Q: What surface does this nanobody cover on its target, a type I restriction enzyme R protein N-terminal domain-containing protein from Candidatus Levybacteria?

Target: MTSREITREGPTDITDIQGIAEQQFFLLLKAKLPQRTTVDYESQIFRSSNGGGRIEATVPDFIITKPNGVKIAIEITTENQNGTDPKEKQKRVMRTVAPELRYVVLYRENLMAIQRRHPEFNFFNGKKIKK

Starting nanobody: QVQLQESGGGLVQPGGSLRLSCAASGRIFDDDPVSWFRQAPGKEREFVAVAIGILGLTFYADSVQGRFTVSRDDAKNTVYLQMNSLKPEDTAVYYCAIQKNGVRAPSGTYWGQGTQVTVSS

Here is the predicted structure of the unmutated complex.
Amino acid sequence: MTSREITREGPTDITDIQGIAEQQFFLLLKAKLPQRTTVDYESQIFRSSNGGGRIEATVPDFIITKPNGVKIAIEITTENQNGTDPKEKQKRVMRTVAPELRYVVLYRENLMAIQRRHPEFNFFNGKKIKK
Amino acid sequence: QVQLQESGGGLVQPGGSLRLSCAASGRIFDDDPVSWFRQAPGKEREFVAVAIGILGLTFYADSVQGRFTVSRDDAKNTVYLQMNSLKPEDTAVYYCAIQKNGVRAPSGTYWGQGTQVTVSS
């Protein structure tokens, strides 16, 4: 059993983004991607059965729609990788439910490298942006 | 699973150019972030570049911005680092690294063995 459900509607307001790293990454996407690119926060739930009757679900942090209509799902994490992939379940669900949708996970070391080059984005020690 | 082999290093004069290659035994996808690092003797491994191909975004260390360029050839399953206007301080062993979208072993990053770049008169 697989499904895709929309969880948020309308343009993303940065103050609706729950995590600091996610807010900062949203700012990065808006600053670096082409103007007509759409960035939607937690806009879709993906649900899959794992073969034992158990439902697994994930909500990617962002769905990006390029001007040509191509969609990409983005997940970011600041979690330390201690011998396991903290996003393994999410990858499994996405591979099962939406194999045609490109799904990119950016891990802590990727965010650290980005922040080193672009210190204006503070994924780890920033302040949450509020209304 | 994925084995990486860097090549293209060597001895070059200041102001010269080199192109490093990173050949993978397994398929590299646009959604696999690709990074380059370097390490000079007695120093910590230093970030050089990261490419997120699916987004068309590449980030470079300040020390190499404008001089180094990451590219890829999907037909050859190879990533390149074009290094121009080389300086003695670019002397290091260069490594490519790939964060595979899958099971990590042990950190989810696969490293090559490195290729030596020496910039000297």

A: It covers several strands and their flanking helices. CDR2 lies on a largely hydrophobic patch including target Leu33, Ile72, Ile74, Leu106 and Ile114, CDR3 reaches target Tyr103 and Tyr107, and the framework meets target Ala113 and Arg117. Numbering is sequential along each chain, without an antibody scheme. All structures and outcomes here are computed, with each change judged from a modelled interface rather than measured.

Q: What does I54H do in CDR2?

A: It is predicted to weaken binding. Binder Ile54 rests against target Ile72 and Arg102, and its backbone hydrogen-bonds to target Lys66. The mutant cannot be placed reliably, but a polar ring may be a poor substitute for that aliphatic side chain. The starting design remains the current lead.

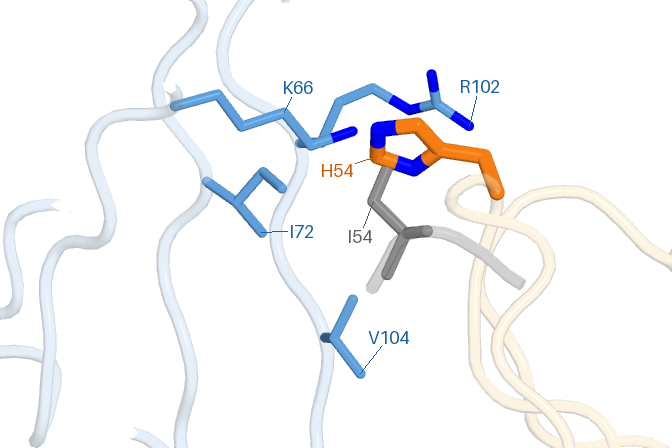
I54H laid onto the earlier pose near target Lys66, Ile72 and Arg102, with the old side chain gray, the new one orange and target residues blue. The close-ups each come from a single predicted structure, whose polar contacts are dashed; the text goes by what most predictions agree on, which may be fewer bonds.

Q: And D31E, in CDR1?

A: This mutant is predicted to bind much more tightly and becomes the current lead. Binder Asp31 only grazes target Arg102, Tyr103 and Val104, whereas glutamate, one methylene longer, packs against Val104. In CDR3, binder Asn101 gains a backbone-to-backbone hydrogen bond with target Val105, and binder Gln99 trades packing on target Tyr107 for a hydrogen bond to target Asn110. The extra reach may help seat the neighbouring loop too.

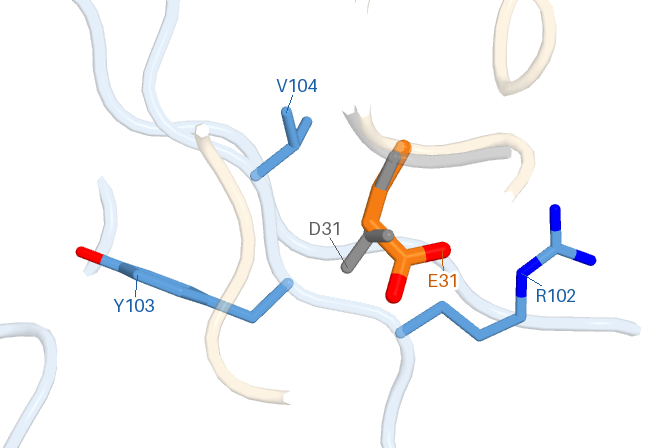
D31E beside target Arg102, Tyr103 and Val104.

Q: What about I54L?

A: It is predicted to destabilize the complex greatly. In the current lead, binder Ile54 fits against target Ile72, Arg102 and Val104; with leucine, no trustworthy pose emerges. The two are equally large and similarly hydrophobic, so this site seems sensitive to where the side chain branches.

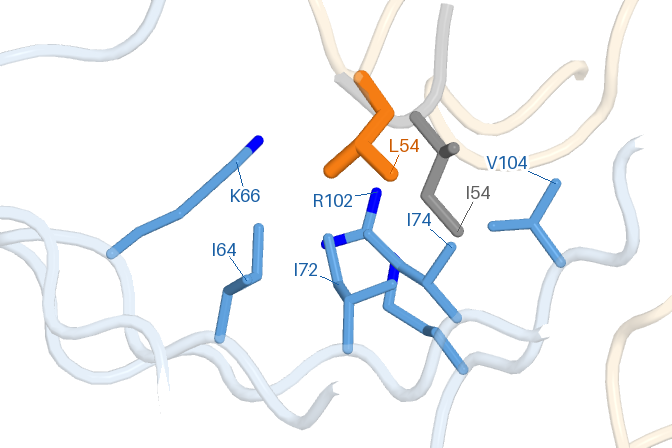
I54L among target Ile72, Ile74, Arg102 and Val104.

Q: How does I54A/F59W/S107T fare?

A: It is predicted to bind far worse. Binder Ala54 makes a backbone hydrogen bond to target Lys66 but lacks isoleucine's packing. In CDR2, binder Trp59 keeps target Ile114 and Arg117 while losing His118, and in CDR3, binder Thr107 merely leans on target Lys91, where serine forms a hydrogen bond. Each position gives something up, so none can be singled out.

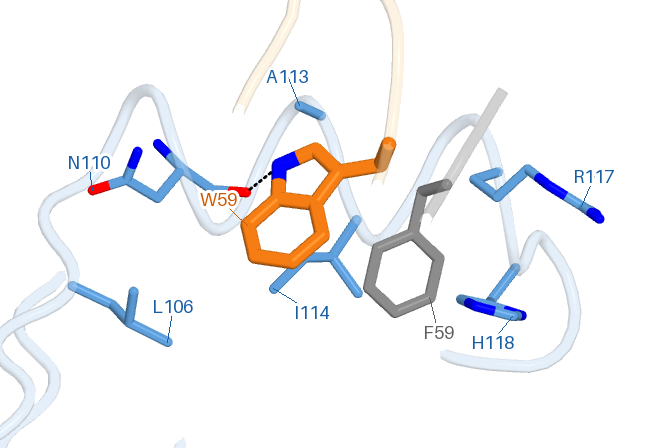
F59W near target Ile114, Arg117 and His118.

Q: What happens with V103D in CDR3?

A: Binding is predicted to weaken sharply. Binder Val103 packs against target Lys91, Arg95 and Tyr103, with a backbone hydrogen bond to Arg95, and the mutant has no dependable pose. An acid might seem suited to those basic neighbours, but their long hydrocarbon stems and the tyrosine ring probably favor a nonpolar partner.

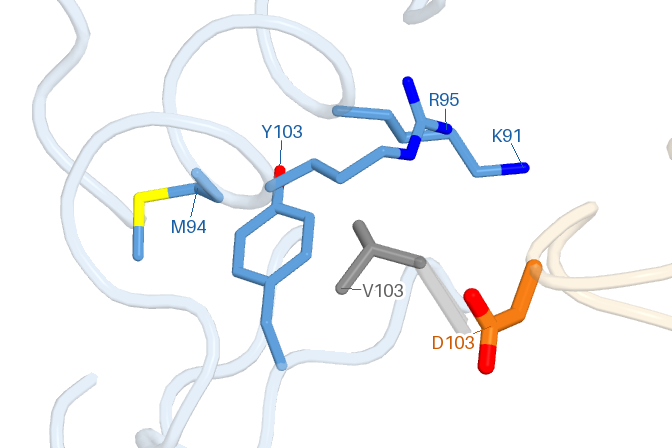
V103D laid onto the earlier pose near target Lys91, Arg95 and Tyr103.

Q: And F59L by itself?

A: It is predicted to bind much more weakly. Binder Phe59 spans target Ile114, Arg117 and His118, while leucine reaches only Ala113 and Ile114. The nanobody shifts, losing the contact of its Glu31 with target Val104 and its backbone pairing with target Val105. The flat ring may hold an orientation that leucine cannot.

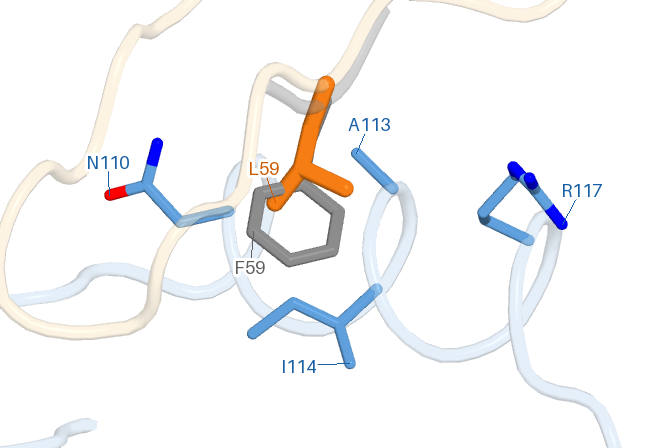
F59L near target Ala113, Ile114 and Arg117, with the old binder laid onto the new pose.

Q: What comes of L57V/F59Y/N101G?

A: The combination is predicted to destabilize the complex severely. In CDR2, binder Leu57 lies on target Lys32 and Leu33, but the shorter valine only brushes target His118. Binder Tyr59 covers target Ala113, Ile114 and Arg117. Glycine gives up binder Asn101's hydrogen bonds to target Val105 and Asn110 and its packing on target Tyr107. The pose moves as well, and the blame cannot be apportioned.

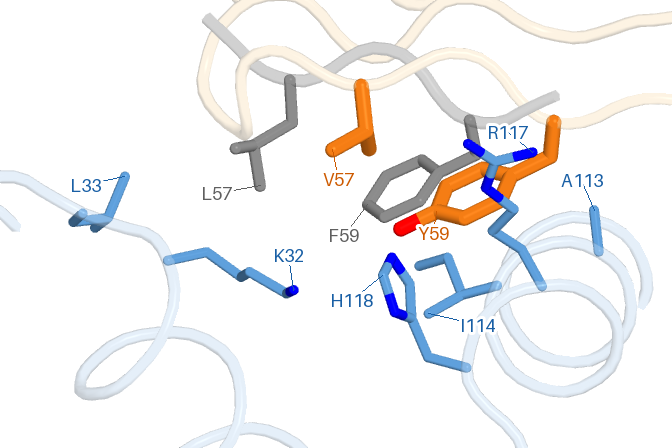
F59Y and L57V near target Lys32, Leu33, Ile114 and Arg117.

Q: How about V103W?

A: A large loss of binding strength is predicted. Binder Trp103 lies against target Pro99, abandoning valine's place among target Lys91, Arg95 and Tyr103 and the hydrogen bond there. The indole is probably too bulky for that niche.

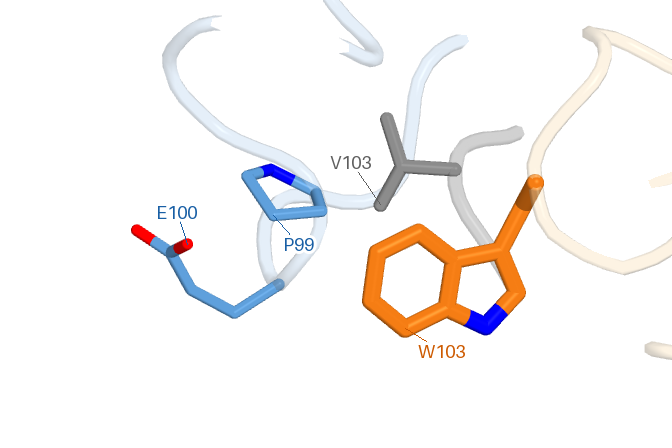
V103W near target Pro99 and Glu100, with the old binder laid onto the new pose.

Q: What does P33I do in CDR1?

A: It is predicted to strengthen binding and joins D31E in the current lead. Binder Pro33 scarcely reaches target Leu106 and Asn110, while isoleucine packs on Leu106. That hydrophobic contact plausibly outweighs the one lost between binder Leu55 and target Leu29, though freeing the backbone from proline could also matter.

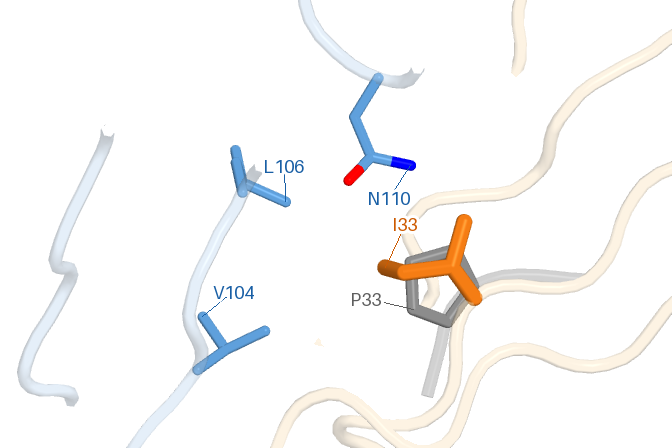
P33I beside target Val104, Leu106 and Asn110.

Q: And E31M/I52W/L57F?

A: This mutant is predicted to bind far more weakly. In the current lead, binder Glu31 touches target Val104, binder Ile52 in CDR2 sits on target Leu106 and Ile114, and binder Leu57 on target Lys32 and Leu33. The mutant's placement is too uncertain to read contacts from. Two larger rings may crowd CDR2, but losing the glutamate could also contribute.

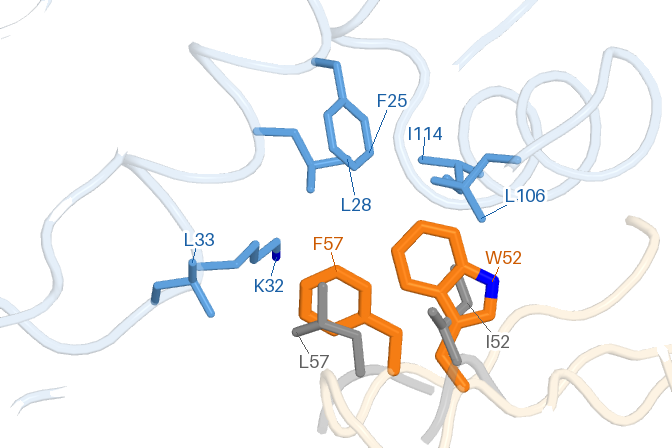
L57F and I52W near target Lys32, Leu33, Leu106 and Ile114.

Q: What is the result of L55P/V103T/G108F?

A: It is predicted to destabilize the complex substantially. Binder Thr103 preserves valine's contacts, and binder position 108 in CDR3 has no stable contact either way. In CDR2, binder Leu55 skims target Leu29, Leu33 and Ile74, whereas proline settles on target Ile72. The pose shifts, and binder Glu31 and Ile33 lose their packing. Proline might distort CDR2, although this mutant does not isolate it.

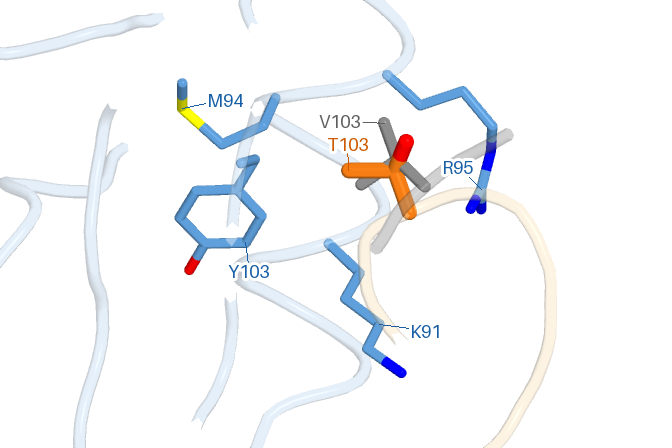
V103T among target Lys91, Arg95 and Tyr103.

Q: What about G53L/R104D/G108S?

A: Much weaker binding is predicted. Binder position 53 in CDR2 makes no lasting contact before or after, and binder Ser108 just grazes target Gln81. In CDR3, binder Arg104 packs against target Arg102 despite their like charges, while aspartate only brushes target Arg95. The backbone pairing with target Val105 also disappears. Any of the three substitutions could be involved.

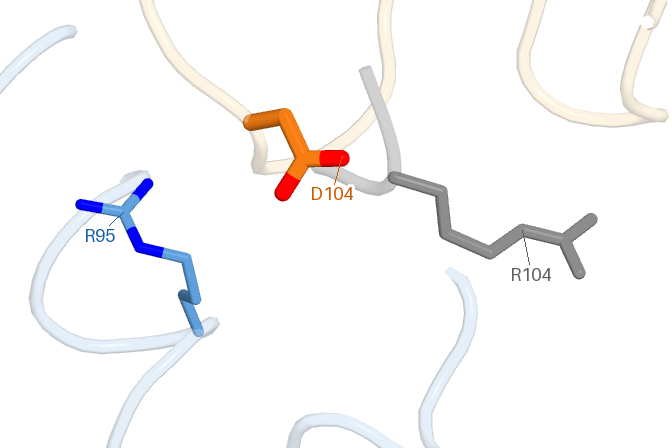
R104D near target Arg95, with the old binder laid onto the new pose.

Q: And R104N alone?

A: It is predicted to weaken binding greatly. Like aspartate, binder Asn104 leaves target Arg102 and hardly touches target Arg95, and binder Gln99 loses a hydrogen bond to target Glu109. Arginine's length and packing apparently matter more than the repulsion, so nearby like charges need not be a flaw.

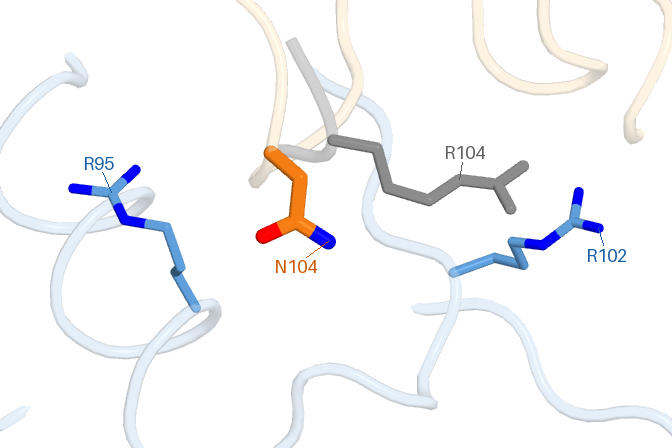
R104N near target Arg95 and Arg102.

Q: How does V103P compare?

A: Predicted binding is essentially unchanged, and the current lead stays. Binder Pro103 reproduces valine's packing on target Lys91, Arg95 and Tyr103 and its backbone hydrogen bond. Binder Gly102 gains a hydrogen bond to target Lys91 as binder Ile54 loses one to target Lys66. A compact nonpolar residue seems sufficient here.

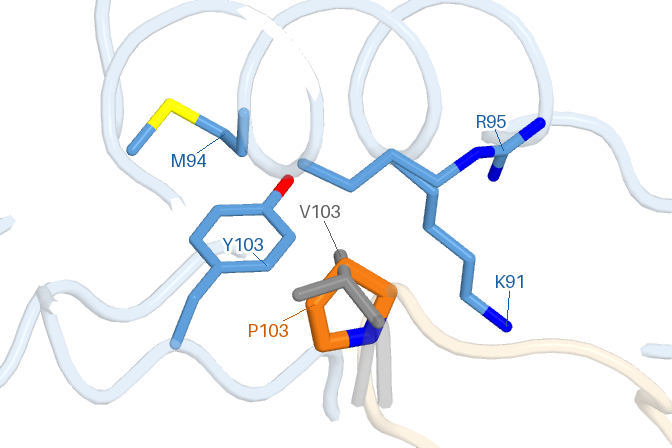
V103P among target Lys91, Arg95 and Tyr103.

Q: What does F29S/G53L/V103P give?

A: It is predicted to stabilize the complex, and all three substitutions enter the current lead. Binder Pro103 keeps valine's contacts, while binder positions 29, in CDR1, and 53 have no steady contact before or after. Yet binder Glu31 gains packing on target Arg102 and a hydrogen bond to the backbone of target Tyr103, and binder Leu55 regains target Leu29. Since V103P alone is neutral, F29S, G53L or the combination may act indirectly through loop shape.

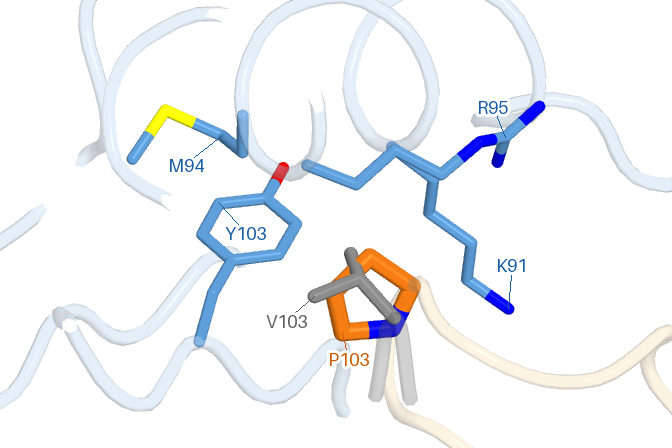
V103P, as part of this mutant, beside target Lys91, Arg95 and Tyr103.

Q: And I52T?

A: The mutant is predicted to bind much worse. Binder Ile52 bridges target Leu106 and Ile114, but threonine only grazes Leu106, and nearby binder Leu55 loses target Leu29 and Leu33. A smaller, more polar residue probably underfills this hydrophobic spot, and a new salt bridge from binder Asp30 to target Arg102 does not compensate.

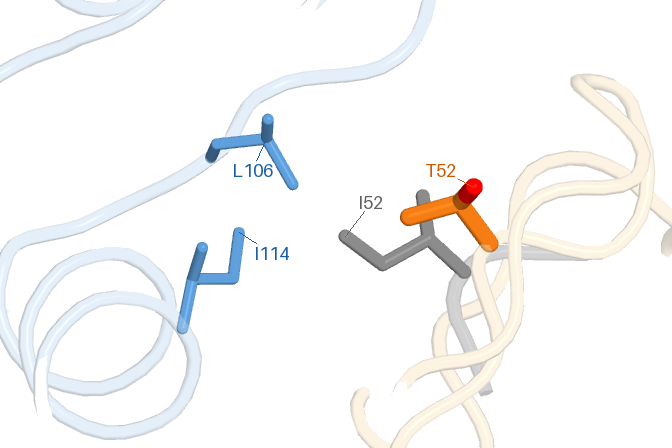
I52T beside target Leu106 and Ile114.

Q: What about N101D?

A: It is predicted to destabilize the complex strongly. Binder Asn101 hydrogen-bonds to target Asn110 and the backbone of target Val105, and packs on target Tyr107. Aspartate exchanges all this for a salt bridge with target Lys91. Its side chain cannot donate a hydrogen bond as the amide does, and its charge may pull it away from the strand.

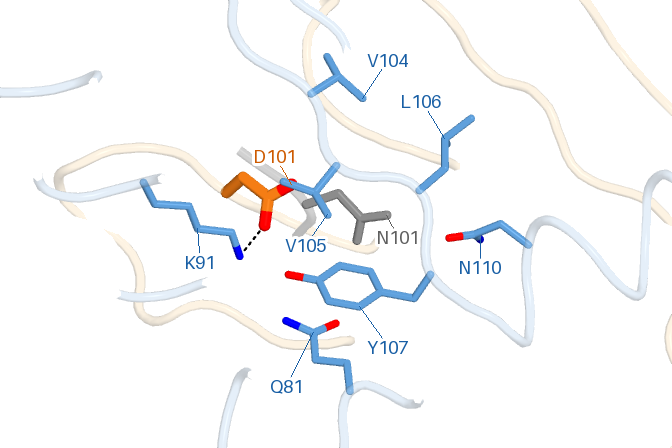
N101D near target Lys91, Val105, Tyr107 and Asn110.

Q: How does E31D/I33P/P103V turn out?

A: It is predicted to bind much more weakly. Binder Asp31 only skims target Arg102, Tyr103 and Val104, losing glutamate's packing and hydrogen bond. Binder position 33 touches lightly either way, and binder Val103 scarcely reaches target Arg95. These three reversions leave only F29S/G53L, so that pair does not appear sufficient on its own.

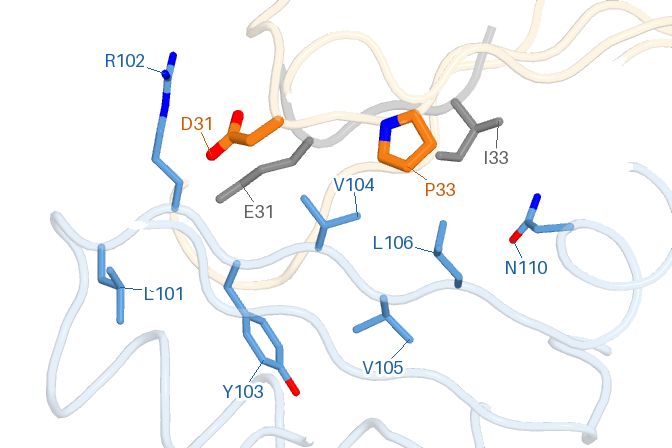
E31D and I33P near target Arg102, Tyr103, Val104 and Leu106.

Q: Which design comes out best overall?

A: The one carrying F29S/D31E/P33I/G53L/V103P, which has a confidently modelled interface and is predicted to bind far more tightly than the start.

Final nanobody: QVQLQESGGGLVQPGGSLRLSCAASGRISDEDIVSWFRQAPGKEREFVAVAILILGLTFYADSVQGRFTVSRDDAKNTVYLQMNSLKPEDTAVYYCAIQKNGPRAPSGTYWGQGTQVTVSS

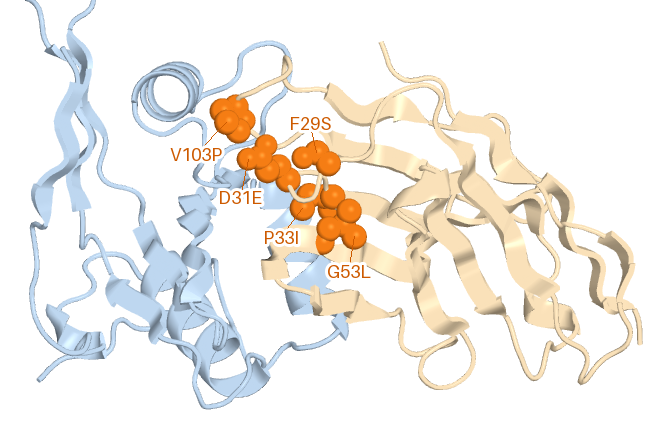
The final complex, with the target pale blue, the binder pale orange and side chains that differ from the start as orange spheres.

Q: What does this target want from a binder?

A: The predictions favor closely fitted hydrophobic side chains in CDR2: binder Ile52 on target Leu106 and Ile114, binder Ile54 on target Ile72, Arg102 and Val104, and binder Phe59 on target Ile114 and His118. Binder Leu55 and Leu57 extend this patch, though neither is changed alone.

Along the target stretch from Arg102 to Leu106, they favor glutamate's reach at binder position 31, isoleucine at 33 and asparagine's hydrogen-bonding amide at 101. Binder position 103 suits compact valine or proline against target Lys91, Arg95 and Tyr103, and position 104 suits a long arginine.

They disfavor aspartate at binder positions 101 and 103 despite the basic residues nearby, tryptophan at 103, shorter side chains at 52, 59 and 104, and histidine or even leucine at 54. Shape and backbone hydrogen bonds appear to count for more here than matching opposite charges.